# Stepwise editing of a minibinder against phosphopantetheine adenylyltransferase

Target, bacterial phosphopantetheine adenylyltransferase: MKRIAVFPGSFDPITKGHTDVVMRAIDLFDHIYIAVGINSQKKVLYSAEKRIKWLETIFKDYPSVQIRQFEGLTASFCSQIGAQYILRGIRNATDFDYEKTISQINHTLQQNLETVFLISRPELSQLRMKLF

Starting minibinder, 94 residues: DEKKEFKRKIRKFLDSAEAEEAVDQLDKIYKLFKKVKSNGGSPRTVSELMRLAIKLYQQFERYYKEHGDGELEELLPLFRKLIEDILQIIQFRD

Computed backbone of the complex, before any changes:
Amino acid sequence: MKRIAVFPGSFDPITKGHTDVVMRAIDLFDHIYIAVGINSQKKVLYSAEKRIKWLETIFKDYPSVQIRQFEGLTASFCSQIGAQYILRGIRNATDFDYEKTISQINHTLQQNLETVFLISRPELSQLRMKLF
Amino acid sequence: DEKKEFKRKIRKFLDSAEAEEAVDQLDKIYKLFKKVKSNGGSPRTVSELMRLAIKLYQQFERYYKEHGDGELEELLPLFRKLIEDILQIIQFRD
Repeated sequence: MKRIAVFPGSFDPITKGHTDVVMRAIDLFDHIYIAVGINSQKKVLYSAEKRIKWLETIFKDYPSVQIRQFEGLTASFCSQIGAQYILRGIRNATDFDYEKTISQINHTLQQNLETVFLISRPELSQLRMKLF
Repeated sequence: DEKKEFKRKIRKFLDSAEAEEAVDQLDKIYKLFKKVKSNGGSPRTVSELMRLAIKLYQQFERYYKEHGDGELEELLPLFRKLIEDILQIIQFRD
């Protein structure tokens, strides 16, 4: 059975912290979807088109990584594409409390969905740097 | 509005003591959710909102399983929708 993960986020913009999470997970899964969440009620810095293009450029040489956009809940998107895993990064204890809560809800919504966390490297834990 | 309808159905389907406890918790949830919607909320406010929402959902789910009550069938979808609405606002922190 293929191990398919979704890495969801706004990616507004993509950061070195985001790319670090994907690169560290690339051999843990057969496929990773980087899923750009679209919510018309949230202000964004950059258009979805720009954010997707940047992600496609960054990961162009990694065929197991694909970029998608979606609206609505991450758990629903995972069901649509047959993903069993949500991949997230944890920078600090506050992040963990937040992400733990989200993961518990997602598991309640879909019992076959698991969240995998990667802990940020110390030099990346406080970055807000844009890759471009 | 959705909150008033939710409260009405809680009071319709639960015993009066349990109904008022649930309505009180729901009021706290909606108060926190309104704050989060208007200004994003602090990480602690968001965590508290979700903790309360999950706790109340799990209490209703346990009550439904224990009593096998088809009338509670109307409450669980309302709770699921509330949790989904909250999640759509908060599911990403970049």

The site comprised a helical face of the target (D97 to L109), nearby G72, L73 and T74, and a patch of strands and loops including P8 to F11, G37, N39 and F70. The binder approached it with helices 3 and 4 and its C-terminal loop. All structures and effects on binding described here are estimates from structure prediction, and none was measured. Each step was made on, and compared with, the best design so far, called the parent.

## Step 1. I54L

In silico, the I54L variant's affinity was on par with the parent's. In binder helix 3, isoleucine had rested on target I105; leucine kept that contact and also reached target Q104. The two equally sized hydrophobic side chains seemed interchangeable in this setting, and the edit was not kept.

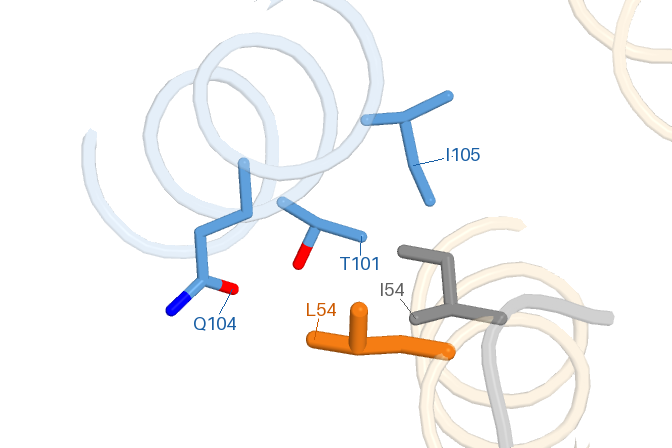
I54L beside target T101, Q104 and I105, with the old side chain in gray, the new one in orange and target residues in blue. These views use one predicted model apiece and draw its polar contacts as dashes; a bond that most other predictions lack is treated as absent in the text.

## Step 2. L87N

When L87N was modeled, it appeared to impair binding severely. From binder helix 4, the leucine had packed against target L73, I102 and I105, whereas the variant could not be placed reliably on the target. A polar amide is probably a poor substitute among these aliphatic side chains, which offer it no hydrogen bonds. L87 stayed.

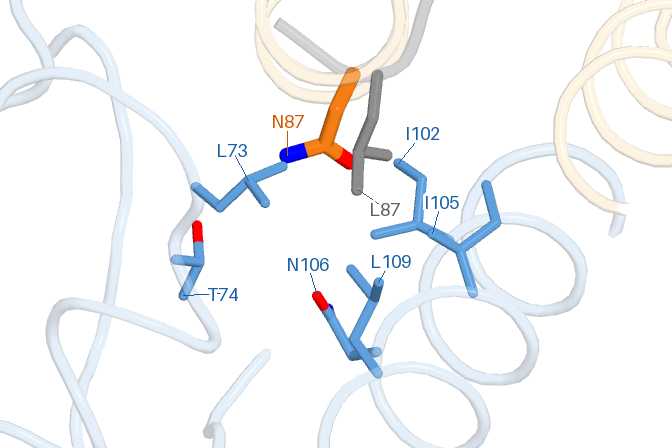
L87N with target L73, I102, I105 and their neighbors.

## Step 3. E61D and E73Q

The model suggested that E61D and E73Q together left affinity about where it was. Neither binder position, in helices 3 and 4 respectively, touched the target consistently before or after. Shortening one acid and neutralizing another presumably mattered little away from the interface, and the pair was dropped.

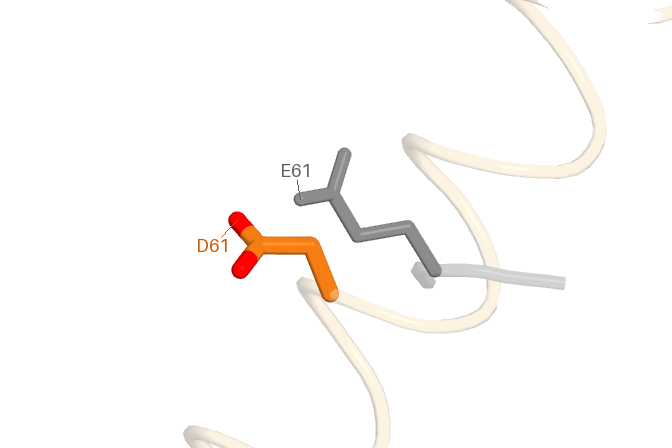
E61D, with no target residue near enough to be drawn.

## Step 4. I54V

The computed affinity of the I54V variant was close to the parent's. Valine, one carbon smaller than isoleucine, still lay against target I105. A short branched side chain was apparently enough to maintain this contact, but it brought no advantage and was not adopted.

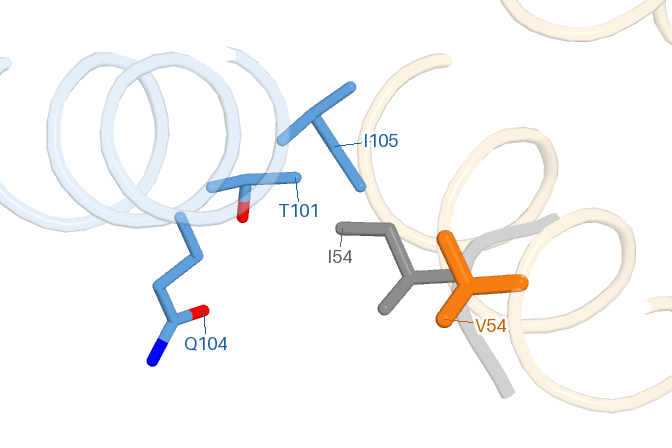
I54V near target T101, Q104 and I105.

## Step 5. D94E

D94E appeared to leave modeled binding unaffected. The binder's terminal aspartate had hydrogen-bonded to the backbone of target S10 and F11, while the longer glutamate only grazed these residues and target G9, H18 and R88. Binder I54 also picked up target T101. The terminal hydrogen bonds therefore seemed dispensable, although the parent was retained.

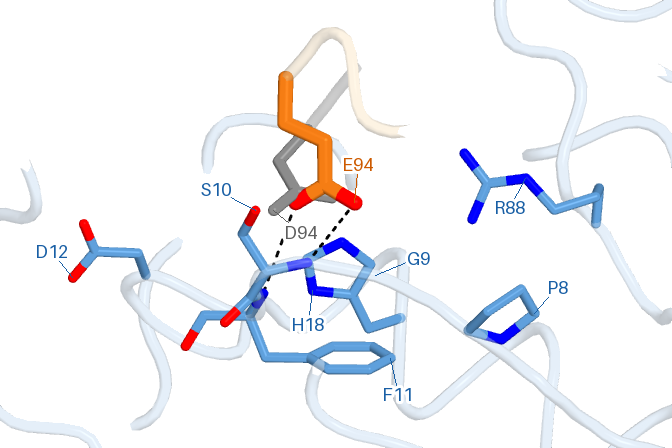
D94E beside target G9, S10, F11, H18 and R88.

## Step 6. Q91Y

According to the model, Q91Y left affinity far lower than before. The glutamine, in binder helix 4, had hydrogen-bonded to the backbone of target G72 and T74 and to the T74 side chain. With tyrosine, no dependable binding arrangement emerged. A bulky, rigid ring probably could not reproduce the bonding of a slender amide, and the edit was discarded.

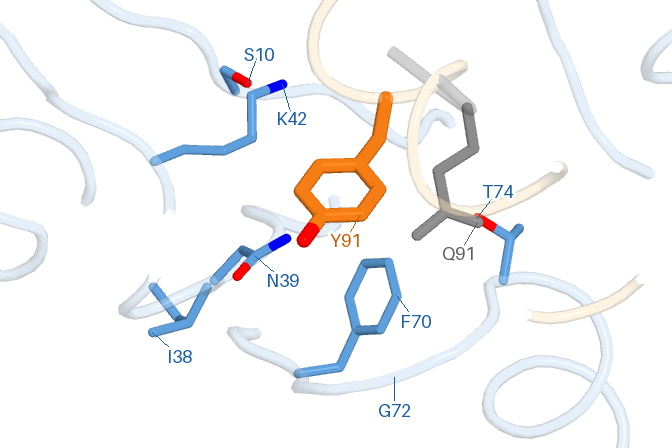
Q91Y overlaid on the parent's pose, near target N39, F70, G72 and T74.

## Step 7. F92Y

In silico, the F92Y variant roughly matched the parent in affinity. In the binder's terminal loop, phenylalanine had covered target P8, G9, G37 and F70. Tyrosine retained all but P8, and binder Q91 gained contact with target L73. The exposed backbone at the glycines plausibly suits either flat ring, with no evident benefit from the hydroxyl. F92 remained.

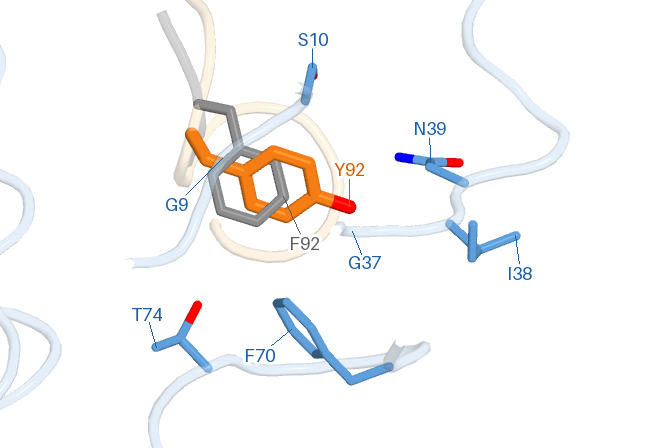
F92Y against target G9, G37 and F70.

## Step 8. E84F

Modeling E84F indicated little change in binding. The glutamate in binder helix 4 had leaned on target L73, and phenylalanine touched both L73 and G72. The ring thus found room, but its added nonpolar surface gave no predicted return, and it was not carried forward.

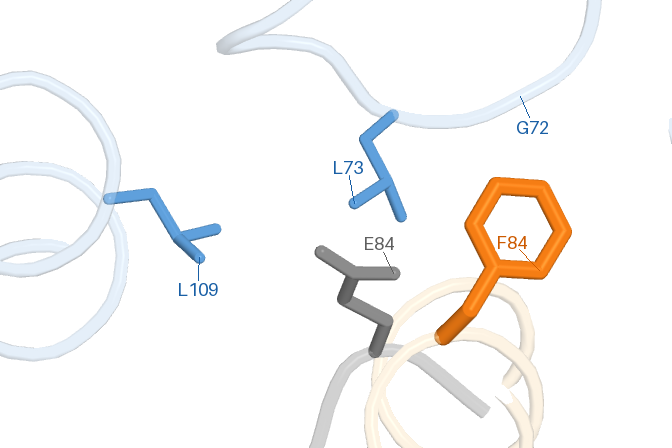
E84F with target G72, L73 and L109.

## Step 9. L87E and D94H

The model suggested that L87E with D94H lowered affinity. The variant's placement was too uncertain to assign contacts replacing those of binder L87 (target L73, I102 and I105) or D94 (the backbone of target S10 and F11). A charge in the hydrophobic patch was the likelier cause, given step 2, but the edits were not separated. Both were dropped.

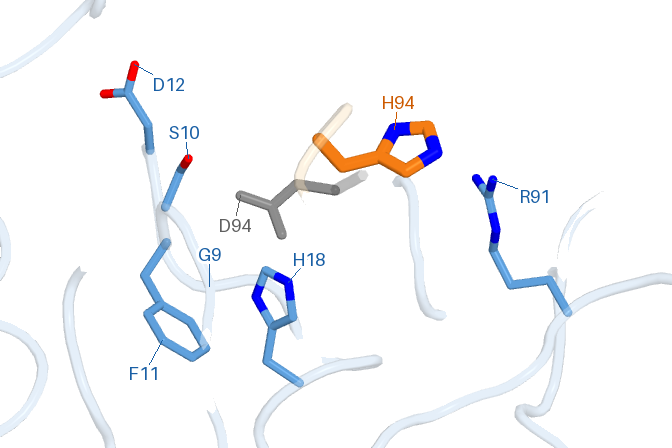
D94H near target S10, F11, D12 and H18.

## Step 10. S47L and I90A

In silico, the affinity of the variant carrying S47L and I90A improved over the parent's. In binder helix 3, S47 had made no lasting contact, whereas leucine packed against target D97, Y98 and T101. In helix 4, alanine gave up the isoleucine's contact with target I102 but preserved the backbone hydrogen bond to target Y98. Binder M50 additionally reached target Y98 and I102, and binder Q91 met target L73.

The leucine may have covered unused surface while the alanine made room for M50, but neither edit was tested alone. The double variant became the parent.

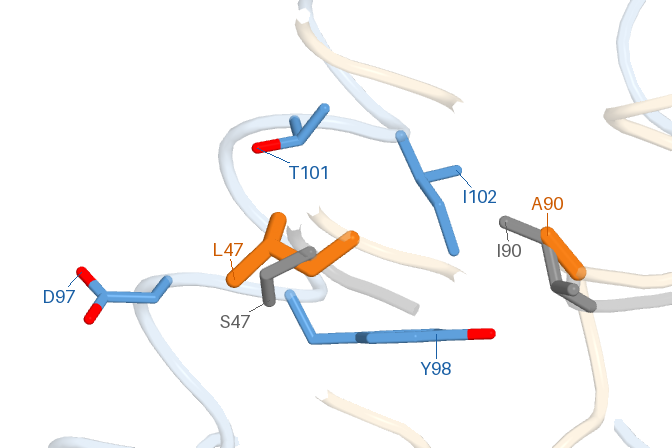
S47L and I90A around target D97, Y98, T101 and I102.

## Step 11. R51K

When modeled, R51K appeared to enhance binding. The arginine in binder helix 3 had only brushed target D97 and T101, but lysine formed a salt bridge with D97. Binder I54 also gained contact with target T108. Since both residues are positively charged, the benefit probably came from the shorter lysine placing its charge better. R51K was carried forward.

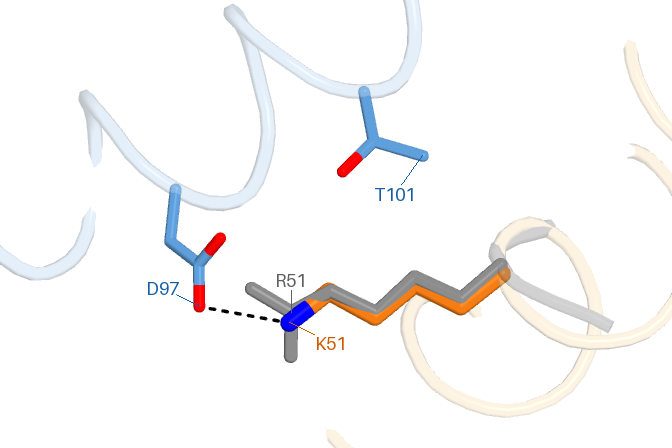
R51K facing target D97 and T101.

## Step 12. E84L

The model put affinity lower with E84L than before. Leucine contacted target L73 and L109, just as glutamate did in this parent. Elsewhere, binder P43 gained target Y98, but binder I54 and Y57 lost target T108, and binder R80 lost target L109. The cost may have come from a small shift of the binder, since hydrophobicity at position 84 had been tolerated in step 8. E84 stayed.

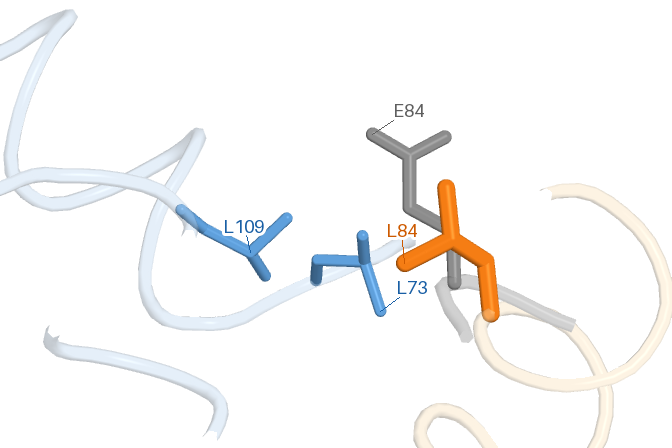
E84L beside target L73 and L109.

## Step 13. P43F and K51Y

The computed affinity of the variant with P43F and K51Y fell far below the parent's. In binder helix 3, phenylalanine packed against target T94 and Y98, where proline had only skimmed Y98. Tyrosine, however, lost the lysine's salt bridge to target D97 and scarcely reached target T101, while binder I54 left target T108. Losing the charge pair plausibly contributed, though replacing the proline could also have hurt. Neither edit was kept.

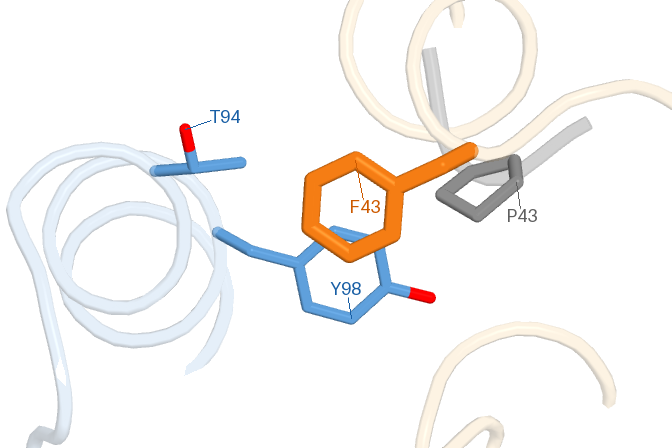
P43F next to target T94 and Y98.

## Step 14. L87D and A90R

Together, L87D and A90R appeared to weaken modeled binding greatly. No reliable complex was obtained, so the fate of binder L87's packing and A90's backbone hydrogen bond to target Y98 was unclear. Both edits put charges beside a largely hydrophobic surface. Their effects could not be separated, but every variant with a polar residue at position 87 had fared poorly. The parent was retained.

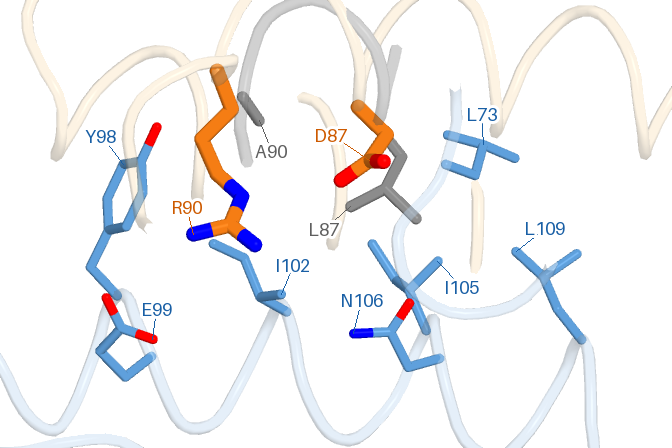
L87D and A90R overlaid on the parent's pose, near target L73, Y98, I102 and I105.

## Step 15. R80K

The model suggested that R80K left affinity essentially unchanged. In binder helix 4, lysine lay against target L109 as arginine had. Both have an aliphatic stretch ending in a positive charge, which seemed sufficient at this edge of the site. The edit was not adopted.

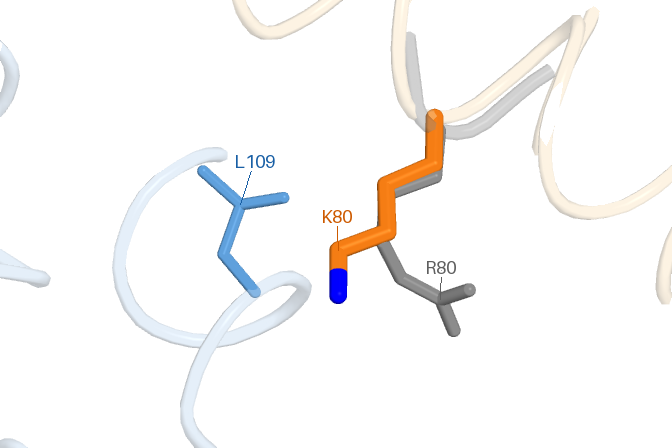
R80K against target L109.

## Step 16. V46I

In silico, the V46I variant's affinity declined relative to the parent's. Both residues, in binder helix 3, packed on target Y98, while binder I54 exchanged target T108 for Q104. The extra carbon may have nudged the helix, but the contacts did not clearly explain the decline. V46 remained.

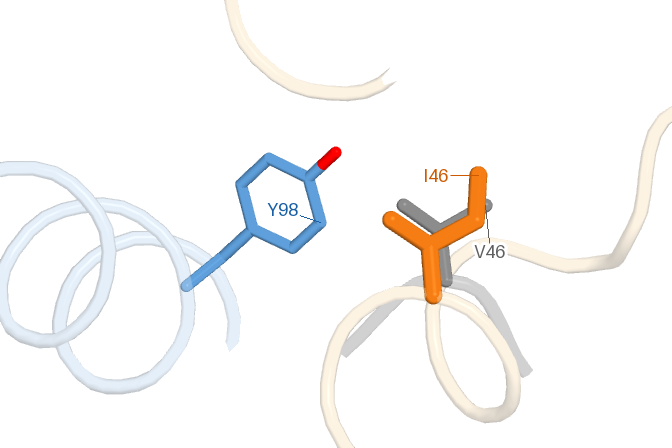
V46I beside target Y98.

## Step 17. I54L

I54L, modeled this time on the parent carrying S47L, R51K and I90A, appeared to strengthen binding. Isoleucine had touched target I105 and T108; leucine touched target Q104 and I105, as it had to no effect in step 1. The intervening edits may have seated helix 3 so that leucine's shape fitted better, although the contacts alone did not show why. This variant became the parent.

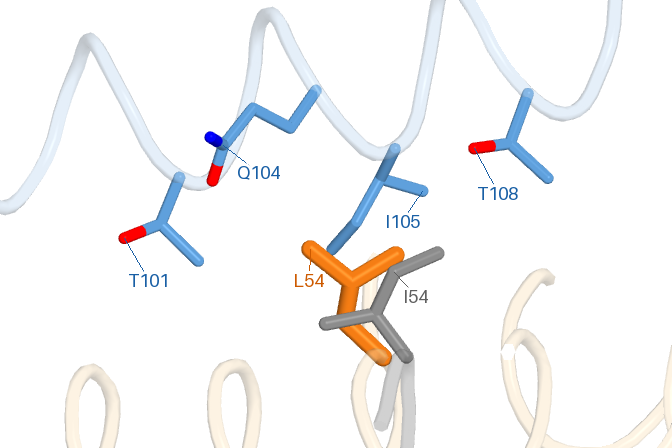
I54L among target T101, Q104, I105 and T108.

## Step 18. V46M

By the model's estimate, V46M left affinity where it was. Methionine maintained the valine's contact with target Y98, and binder D94 gained a salt bridge to target K42 without evident benefit. Size alone therefore seemed not to explain step 16; flexible methionine may fit where the stiffer isoleucine did not. The edit was not kept.

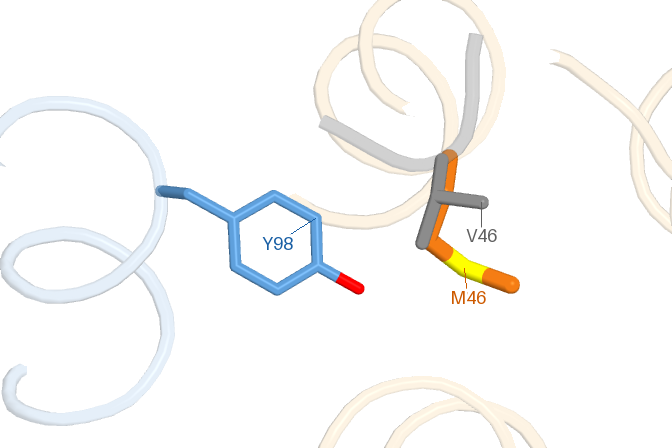
V46M against target Y98.

## The final design and what the target favors

The best design came from step 17 and carried S47L, R51K, I54L and I90A. Its interface was modeled with confidence, and its predicted binding was far better than that of the starting design.

Final sequence: DEKKEFKRKIRKFLDSAEAEEAVDQLDKIYKLFKKVKSNGGSPRTVLELMKLALKLYQQFERYYKEHGDGELEELLPLFRKLIEDILQIAQFRD

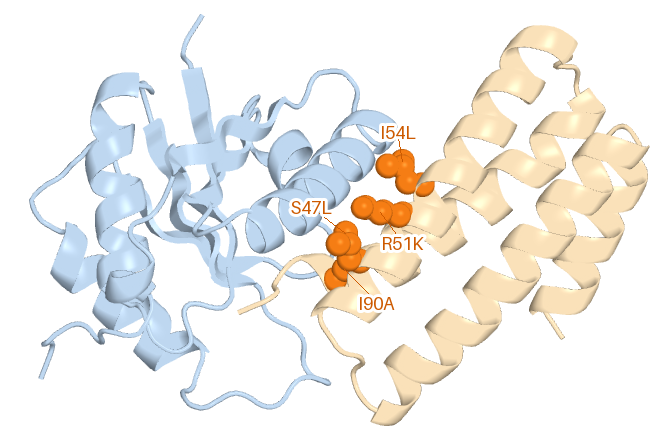
The final complex, with the target in pale blue, the binder in pale orange and side chains that differ from the start as orange spheres.

The predictions favored a hydrophobic center, with binder L87 against target L73, I102 and I105, and binder V46, L47, M50 and L54 running along the target helix from Y98 to I105. Leucine at 47 was favored jointly with a small alanine at 90, and leucine at 54 only after the other edits were in place.

Around that center, they favored specific polar partners: lysine at binder position 51 for target D97, and glutamine at 91 for target G72 and T74. Either phenylalanine or tyrosine at 92 suited the patch around target G9, G37 and F70, while positions 80 and 94 accepted conservative changes.

The predictions argued most strongly against polar or charged residues at 87, tyrosine at 91, and the pairing of aromatic residues at 43 and 51. They also disfavored leucine at 84 and isoleucine at 46, so added hydrophobic surface was no guarantee of tighter predicted binding.